Side-chain chemistry of a minibinder for an Aha1-like domain

A site that mixes aromatic and acidic residues poses two problems at once: a binder must cover the nonpolar surface closely, and it must leave the charged groups either hydrated or paired. The target here, an Actinomycetes protein containing an Activator of Hsp90 ATPase homologue 1/2-like C-terminal domain, presented such a site to a 64-residue minibinder.

Target sequence: MSAPREIVLRKEFPDPVDDVWSAVTDSERLGRWFGTYTGRGRVGGTVEFTVTGEVDAGGEVAQPVTVTIHECDAPRRLVVDIPEDATRSWRVAVDIEPAGEGAVLVFTQAVLEGMDGADIAAGWRWYLDRLEASLHDAEMPQWAAYAPS

Starting binder: QIREGYYRILVELGKGDDGYYYMVVAPMDNPKDVRYVRVKEEDVEEARRKRASPFYAKLKVEIL

All structures and outcomes were computed rather than measured, with each change judged from a predicted interface. Every mutant was made from the best binder so far, called the baseline, and compared with it.

The first mutant combined E12D and F55I. Binder E12 had grazed target Q63, while F55, on a loop, sat among target F34, F49, V51, V65 and I82. The predicted effect was unfavorable. No reliable pose emerged, and although isoleucine may have fitted this hydrophobic pocket poorly, the two substitutions could not be separated.

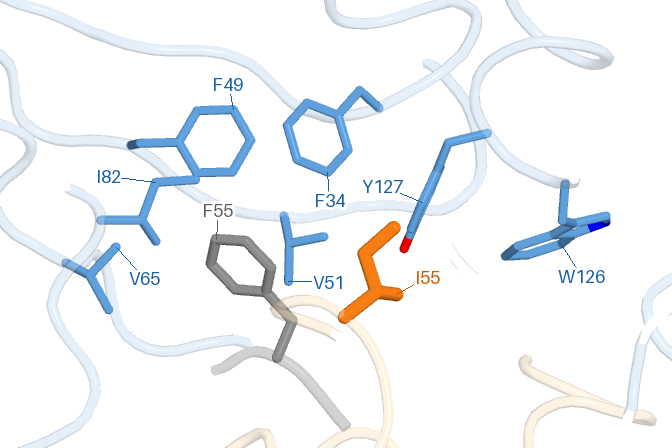
F55I overlaid on the earlier pose near target F34, F49 and I82, with the old side chain gray, the new one orange and target residues blue. The close-ups each come from a single predicted structure, whose polar contacts are dashed; the text follows the consensus of the predictions, so the two can differ.

F55Y added a hydroxyl to the ring in the same pocket. Taken on its own, it appeared to disfavor binding in the model. The binder could not be placed with confidence, perhaps because the nonpolar lining offered a buried hydroxyl no partner.

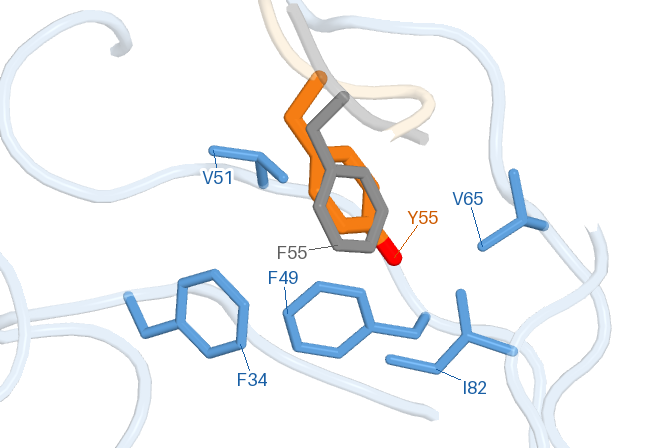
F55Y among target F34, F49, V51, V65 and I82.

L10S came with Y36H. In the binder's first strand L10 had rested on target A62, whereas Y36, in the third, had no steady contact. The predicted binding call was a gain, and both substitutions entered the baseline. S10 kept the contact and formed a backbone-to-backbone hydrogen bond with target Q63, while H36 brushed target E60. Serine may have let the backbones approach more closely, but neither change was tested alone.

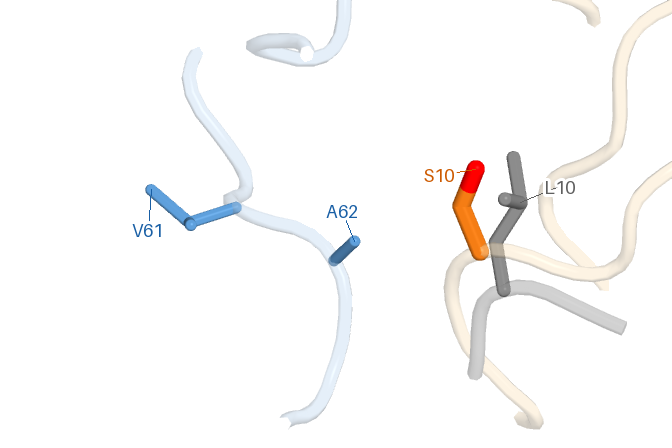
L10S beside target V61 and A62.

R8M replaced a first-strand arginine that lay against target T52, near the like charge of target R130. The prediction was strongly unfavorable, with no dependable pose. Any relief of repulsion was apparently outweighed by losing the guanidinium group, though the baseline's contacts did not explain so large a cost.

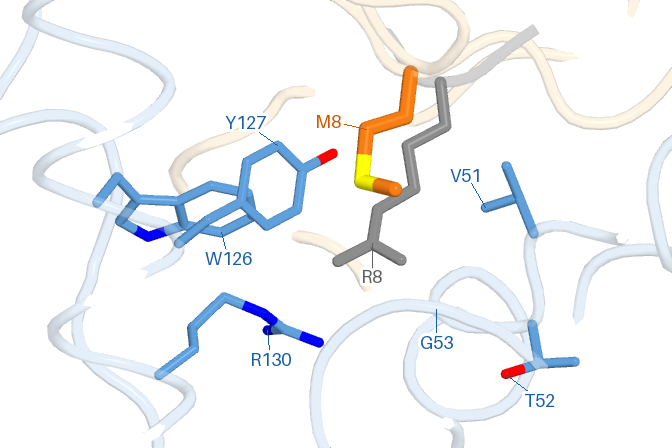
R8M near target T52, Y127 and R130.

Y56F removed the hydroxyl from a fourth-strand ring that leaned on target W143. By itself, it was predicted to favor binding, and it was carried forward. The pose shifted, F56 reached both target W126 and W143, and binder R48 gained salt bridges to target E84 and D85. In this setting the plain ring probably settled more easily against the tryptophans, though the benefit may also have come from the repositioning.

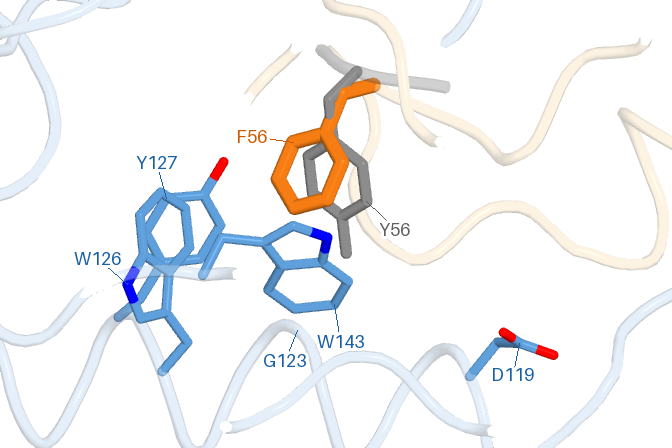
Y56F near target W126, Y127 and W143.

A52S and P54R altered the loop around binder F55, where A52 had touched target W143 and P54 had covered target I82 and W90. The computed call was a large loss, and the pose was uncertain. Trading a compact, rigid proline for a long cation could have disturbed both loop shape and packing, although the serine may have contributed.

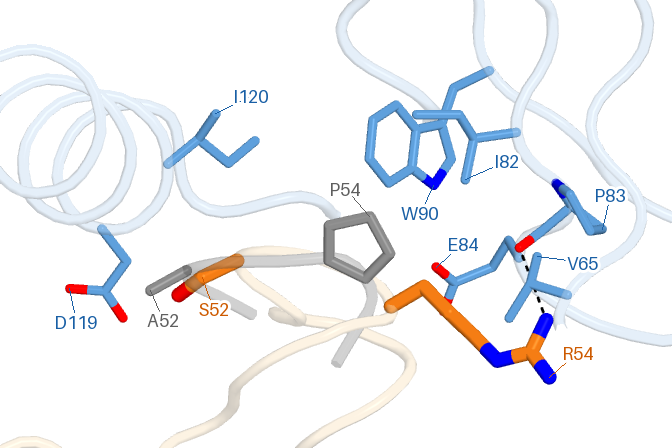
P54R and A52S near target I82, W90 and D119.

E12R was paired with F55V. Binder E12 now lay at the fringe of target E84 and D85, and F55 still filled its pocket. The modelled effect was highly unfavorable. No convincing complex formed, plausibly because valine was too short for the pocket and a positive charge near the acids could not compensate.

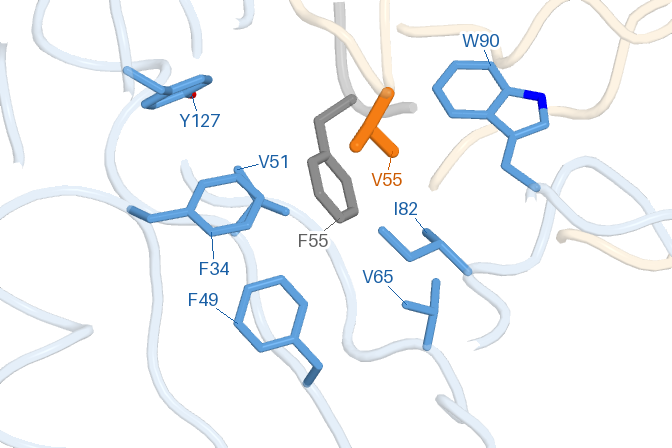
F55V among target F34, F49, V51, V65 and I82.

F55M exchanged that pocket's ring for a flexible thioether chain. Alone, it was predicted to disfavor binding strongly. Methionine still touched target F34 and V51 but missed F49, V65 and I82, suggesting that hydrophobicity was insufficient without the breadth of a phenyl ring.

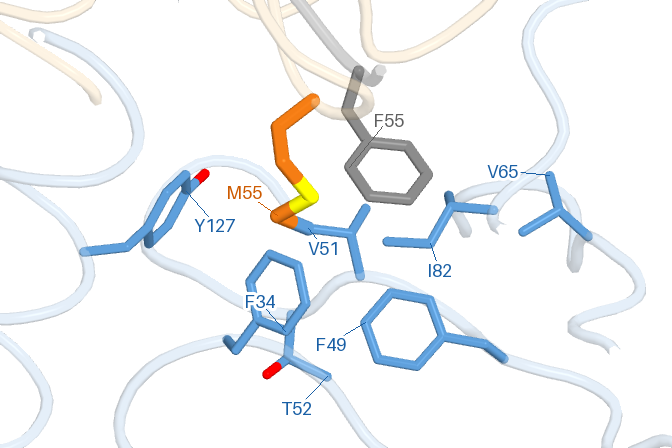
F55M with target F34, F49, V51, V65 and I82.

Y6H and S53M changed a first-strand tyrosine lying on target W143 and A147 and a loop serine hydrogen-bonded to target Y127. The predicted call was a heavy loss, without a trustworthy pose. Either the smaller ring or crowding in the loop could have been responsible.

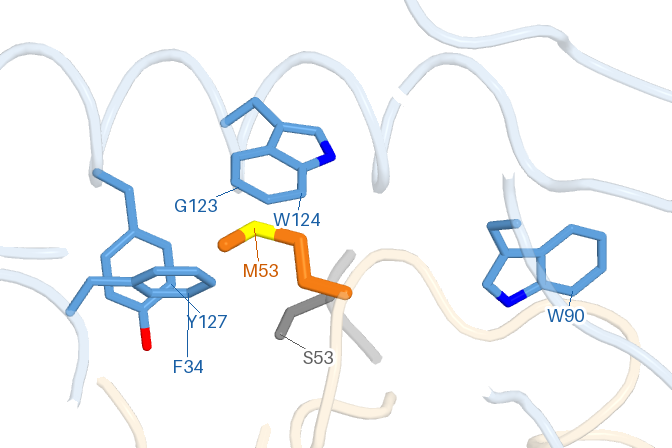
S53M near target W90, W124 and Y127.

M28Q accompanied R51K. Both were loop positions: M28 had lain across target W126 and W143, and R51 had rested on target W90 while pairing with target E84. The prediction was very unfavorable, and no pose was secure. Glutamine may have been too polar for the tryptophans, and lysine lacked arginine's flat packing face.

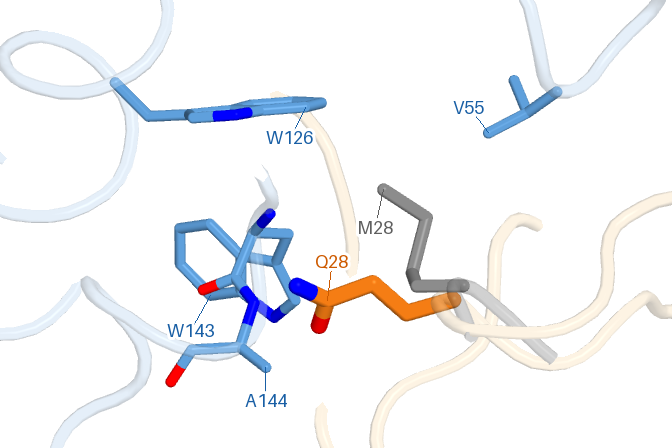
M28Q superimposed on the earlier pose beside target W126 and W143.

K50I removed a loop lysine that formed salt bridges with target D116 and D119. Taken on its own, it appeared roughly binding-neutral in the model, and the baseline kept lysine. Isoleucine only skimmed the two aspartates, and binder S53 lost contact with target Y127. The salt bridges probably contributed little overall, as is common when water competes for charged groups.

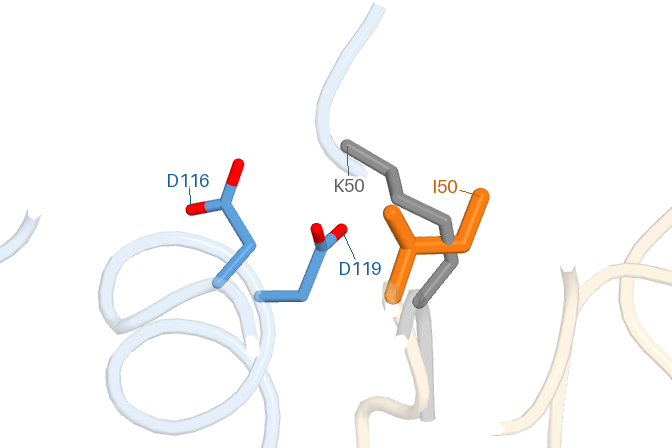
K50I beside target D116 and D119.

Y6L and V34R replaced the ring on target W143 and A147 and a loop valine touching target E60. The computed call was a large loss. The binder's placement was unresolved, but this second setback involving a smaller residue at binder position 6 suggested a need for broad aromatic surface, without isolating it.

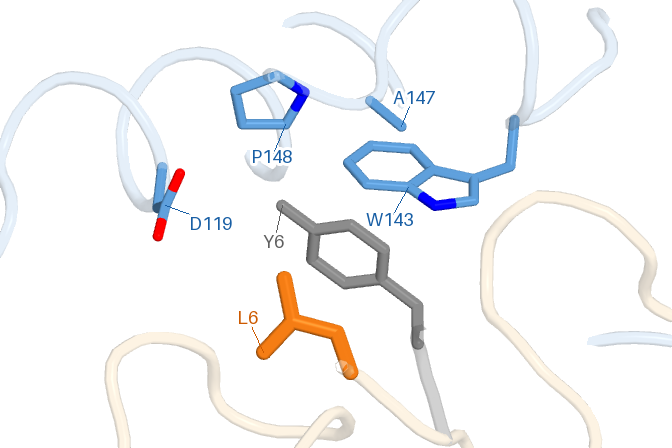
Y6L near target W143, A147 and P148.

K32E was combined with R49V. Binder K32, in a loop, had lightly touched target A57 and G58, and the helical R49 had shared a backbone hydrogen bond with target D116. The predicted effect was strongly unfavorable. E32 made no lasting contact, V49 merely grazed target G114, and binder S53 left target Y127. Valine may have strained the helix, and both changes made the binder more negative opposite an acidic surface.

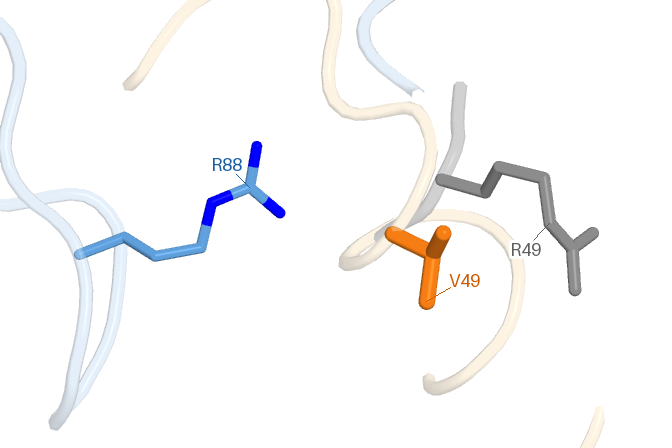
R49V near target R88, with the earlier binder overlaid on the new pose.

R48A came with F56P. From the binder's helix, R48 had paired with target E84 and D85 and hydrogen-bonded to target T87, while F56 lay on target W126 and W143. Taken together, the substitutions were predicted to disfavor binding. In a shifted pose, proline still met both tryptophans but alanine had no stable partner. The lost polar network was a plausible cause, as was proline's distortion of a strand.

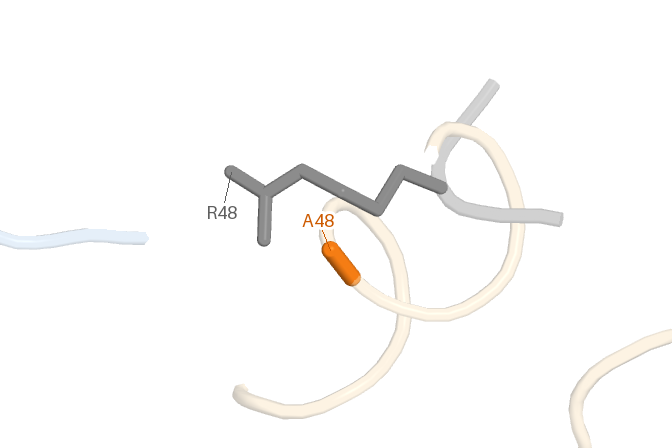
R48A with the earlier binder overlaid on the new pose and no target residue near enough to draw.

R51H and F56Y changed the arginine on target E84 and W90 and the ring on target W126 and W143. The modelled binding call was a large loss. The binder moved, bringing H51 onto target D119 and I120, while Y56 hydrogen-bonded to the target backbone at D119 and G123. These contacts apparently did not repay the salt bridges lost at binder positions 48 and 51.

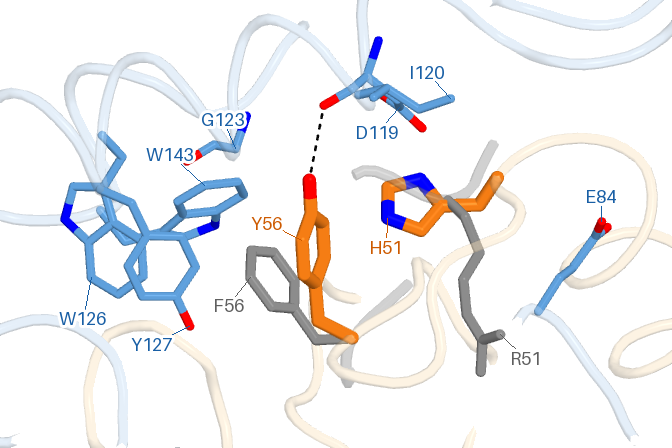
F56Y and R51H near target E84, D119, G123 and W143.

Y6W and F56D altered two rings that shared target W143, with Y6 also touching target A147 and F56 target W126. The prediction was strongly favorable, and this mutant became the baseline. W6 spread across target D119, W143 and P148, and binder D56 hydrogen-bonded to target Y127. Binder R8 also gained hydrogen bonds to that tyrosine and to the backbone of target T52. The indole may have supplied enough packing to free position 56 for a polar role, but the credit belonged to the pair.

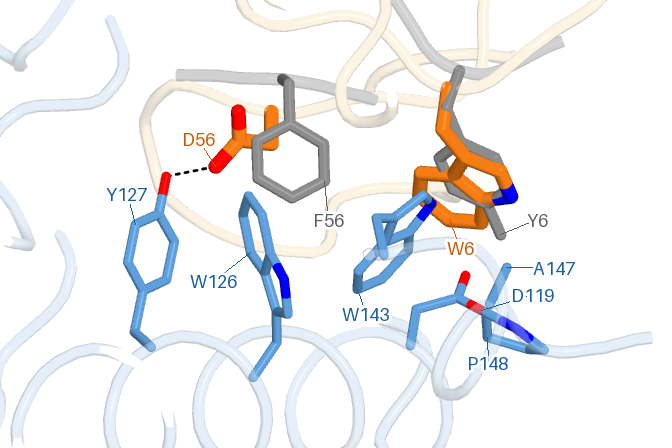
Y6W and F56D near target D119, Y127, W143 and P148.

R8Y replaced the arginine that now made those two hydrogen bonds and lay against target V51. On its own, it was predicted to disfavor binding sharply, leaving no credible pose. Like methionine, tyrosine presumably could not reproduce arginine's combination of reach, charge and hydrogen-bond donors.

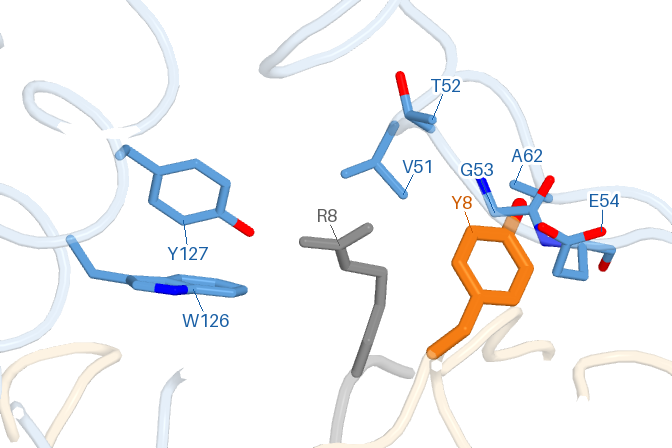
R8Y overlaid on the earlier pose near target V51, T52 and Y127.

W6N and K50E changed the indole on target D119, W143 and P148 and the lysine paired with target D116 and D119. The computed call was a severe loss, with no settled pose. Asparagine offered far less surface, and although the lysine had earlier seemed dispensable, reversing its charge could have repelled the aspartates.

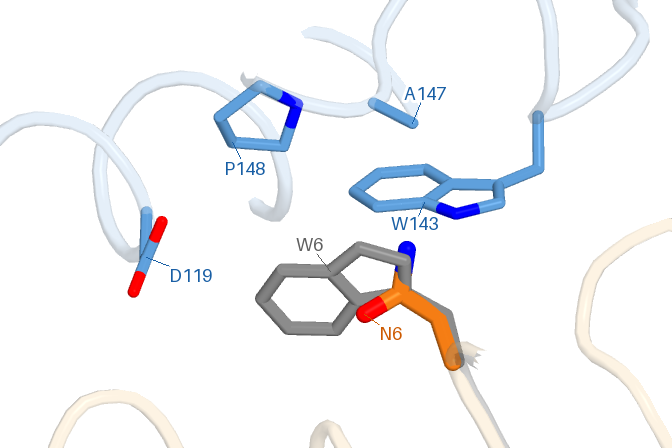
W6N superimposed on the earlier pose near target D119, W143 and P148.

A52S and D56Y replaced the alanine touching target W143 and the aspartate bonded to target Y127. The predicted effect was strongly unfavorable. S52 hydrogen-bonded to target D119, which lost its contact with binder W6, and Y56 lay on target W143 instead of Y127. Either change may have upset the arrangement around the indole.

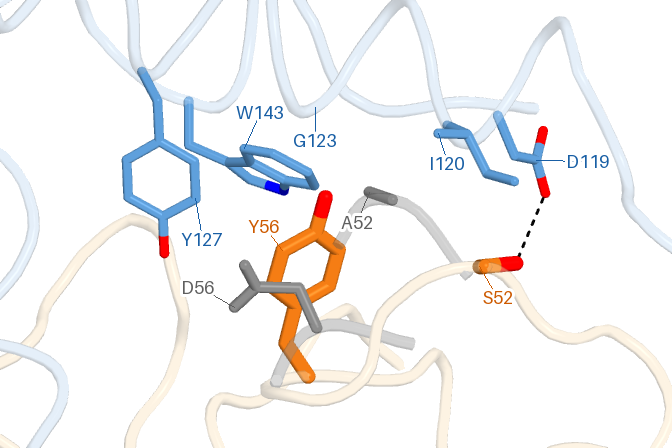
A52S and D56Y near target D119, Y127 and W143.

The best design overall was therefore the baseline set by Y6W and F56D. It differed from the start by Y6W, L10S, Y36H and Y56D, ranked far above it, and had a confidently predicted interface.

Final binder: QIREGWYRISVELGKGDDGYYYMVVAPMDNPKDVRHVRVKEEDVEEARRKRASPFDAKLKVEIL

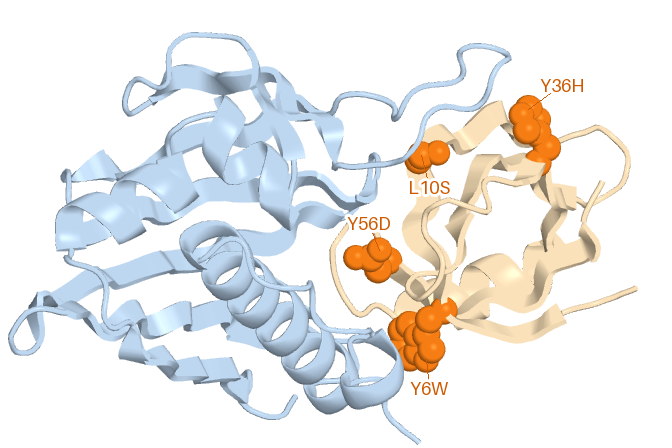
The final complex, with the target pale blue, the binder pale orange and side chains that differ from the start as orange spheres.

The predictions favored phenylalanine at binder position 55 for the pocket of target F34, F49, V51, V65 and I82, and arginine at position 8 beside target T52 and Y127. Single substitutions supported both choices. Paired substitutions favored tryptophan at 6 over target W143 and P148 together with aspartate at 56 facing target Y127, and serine at 10 near target Q63 together with histidine at 36. Less directly, they supported keeping binder R48 and R51 against the acidic patch around target E84, and the nonpolar binder residues M28, A52 and P54 against the target's tryptophans. Binder position 50 tolerated losing its charge. The predictions disfavored aliphatic or hydroxylated replacements at 55, methionine or tyrosine at 8, and every combination that shrank residue 6 or put a long side chain at 53 or 54.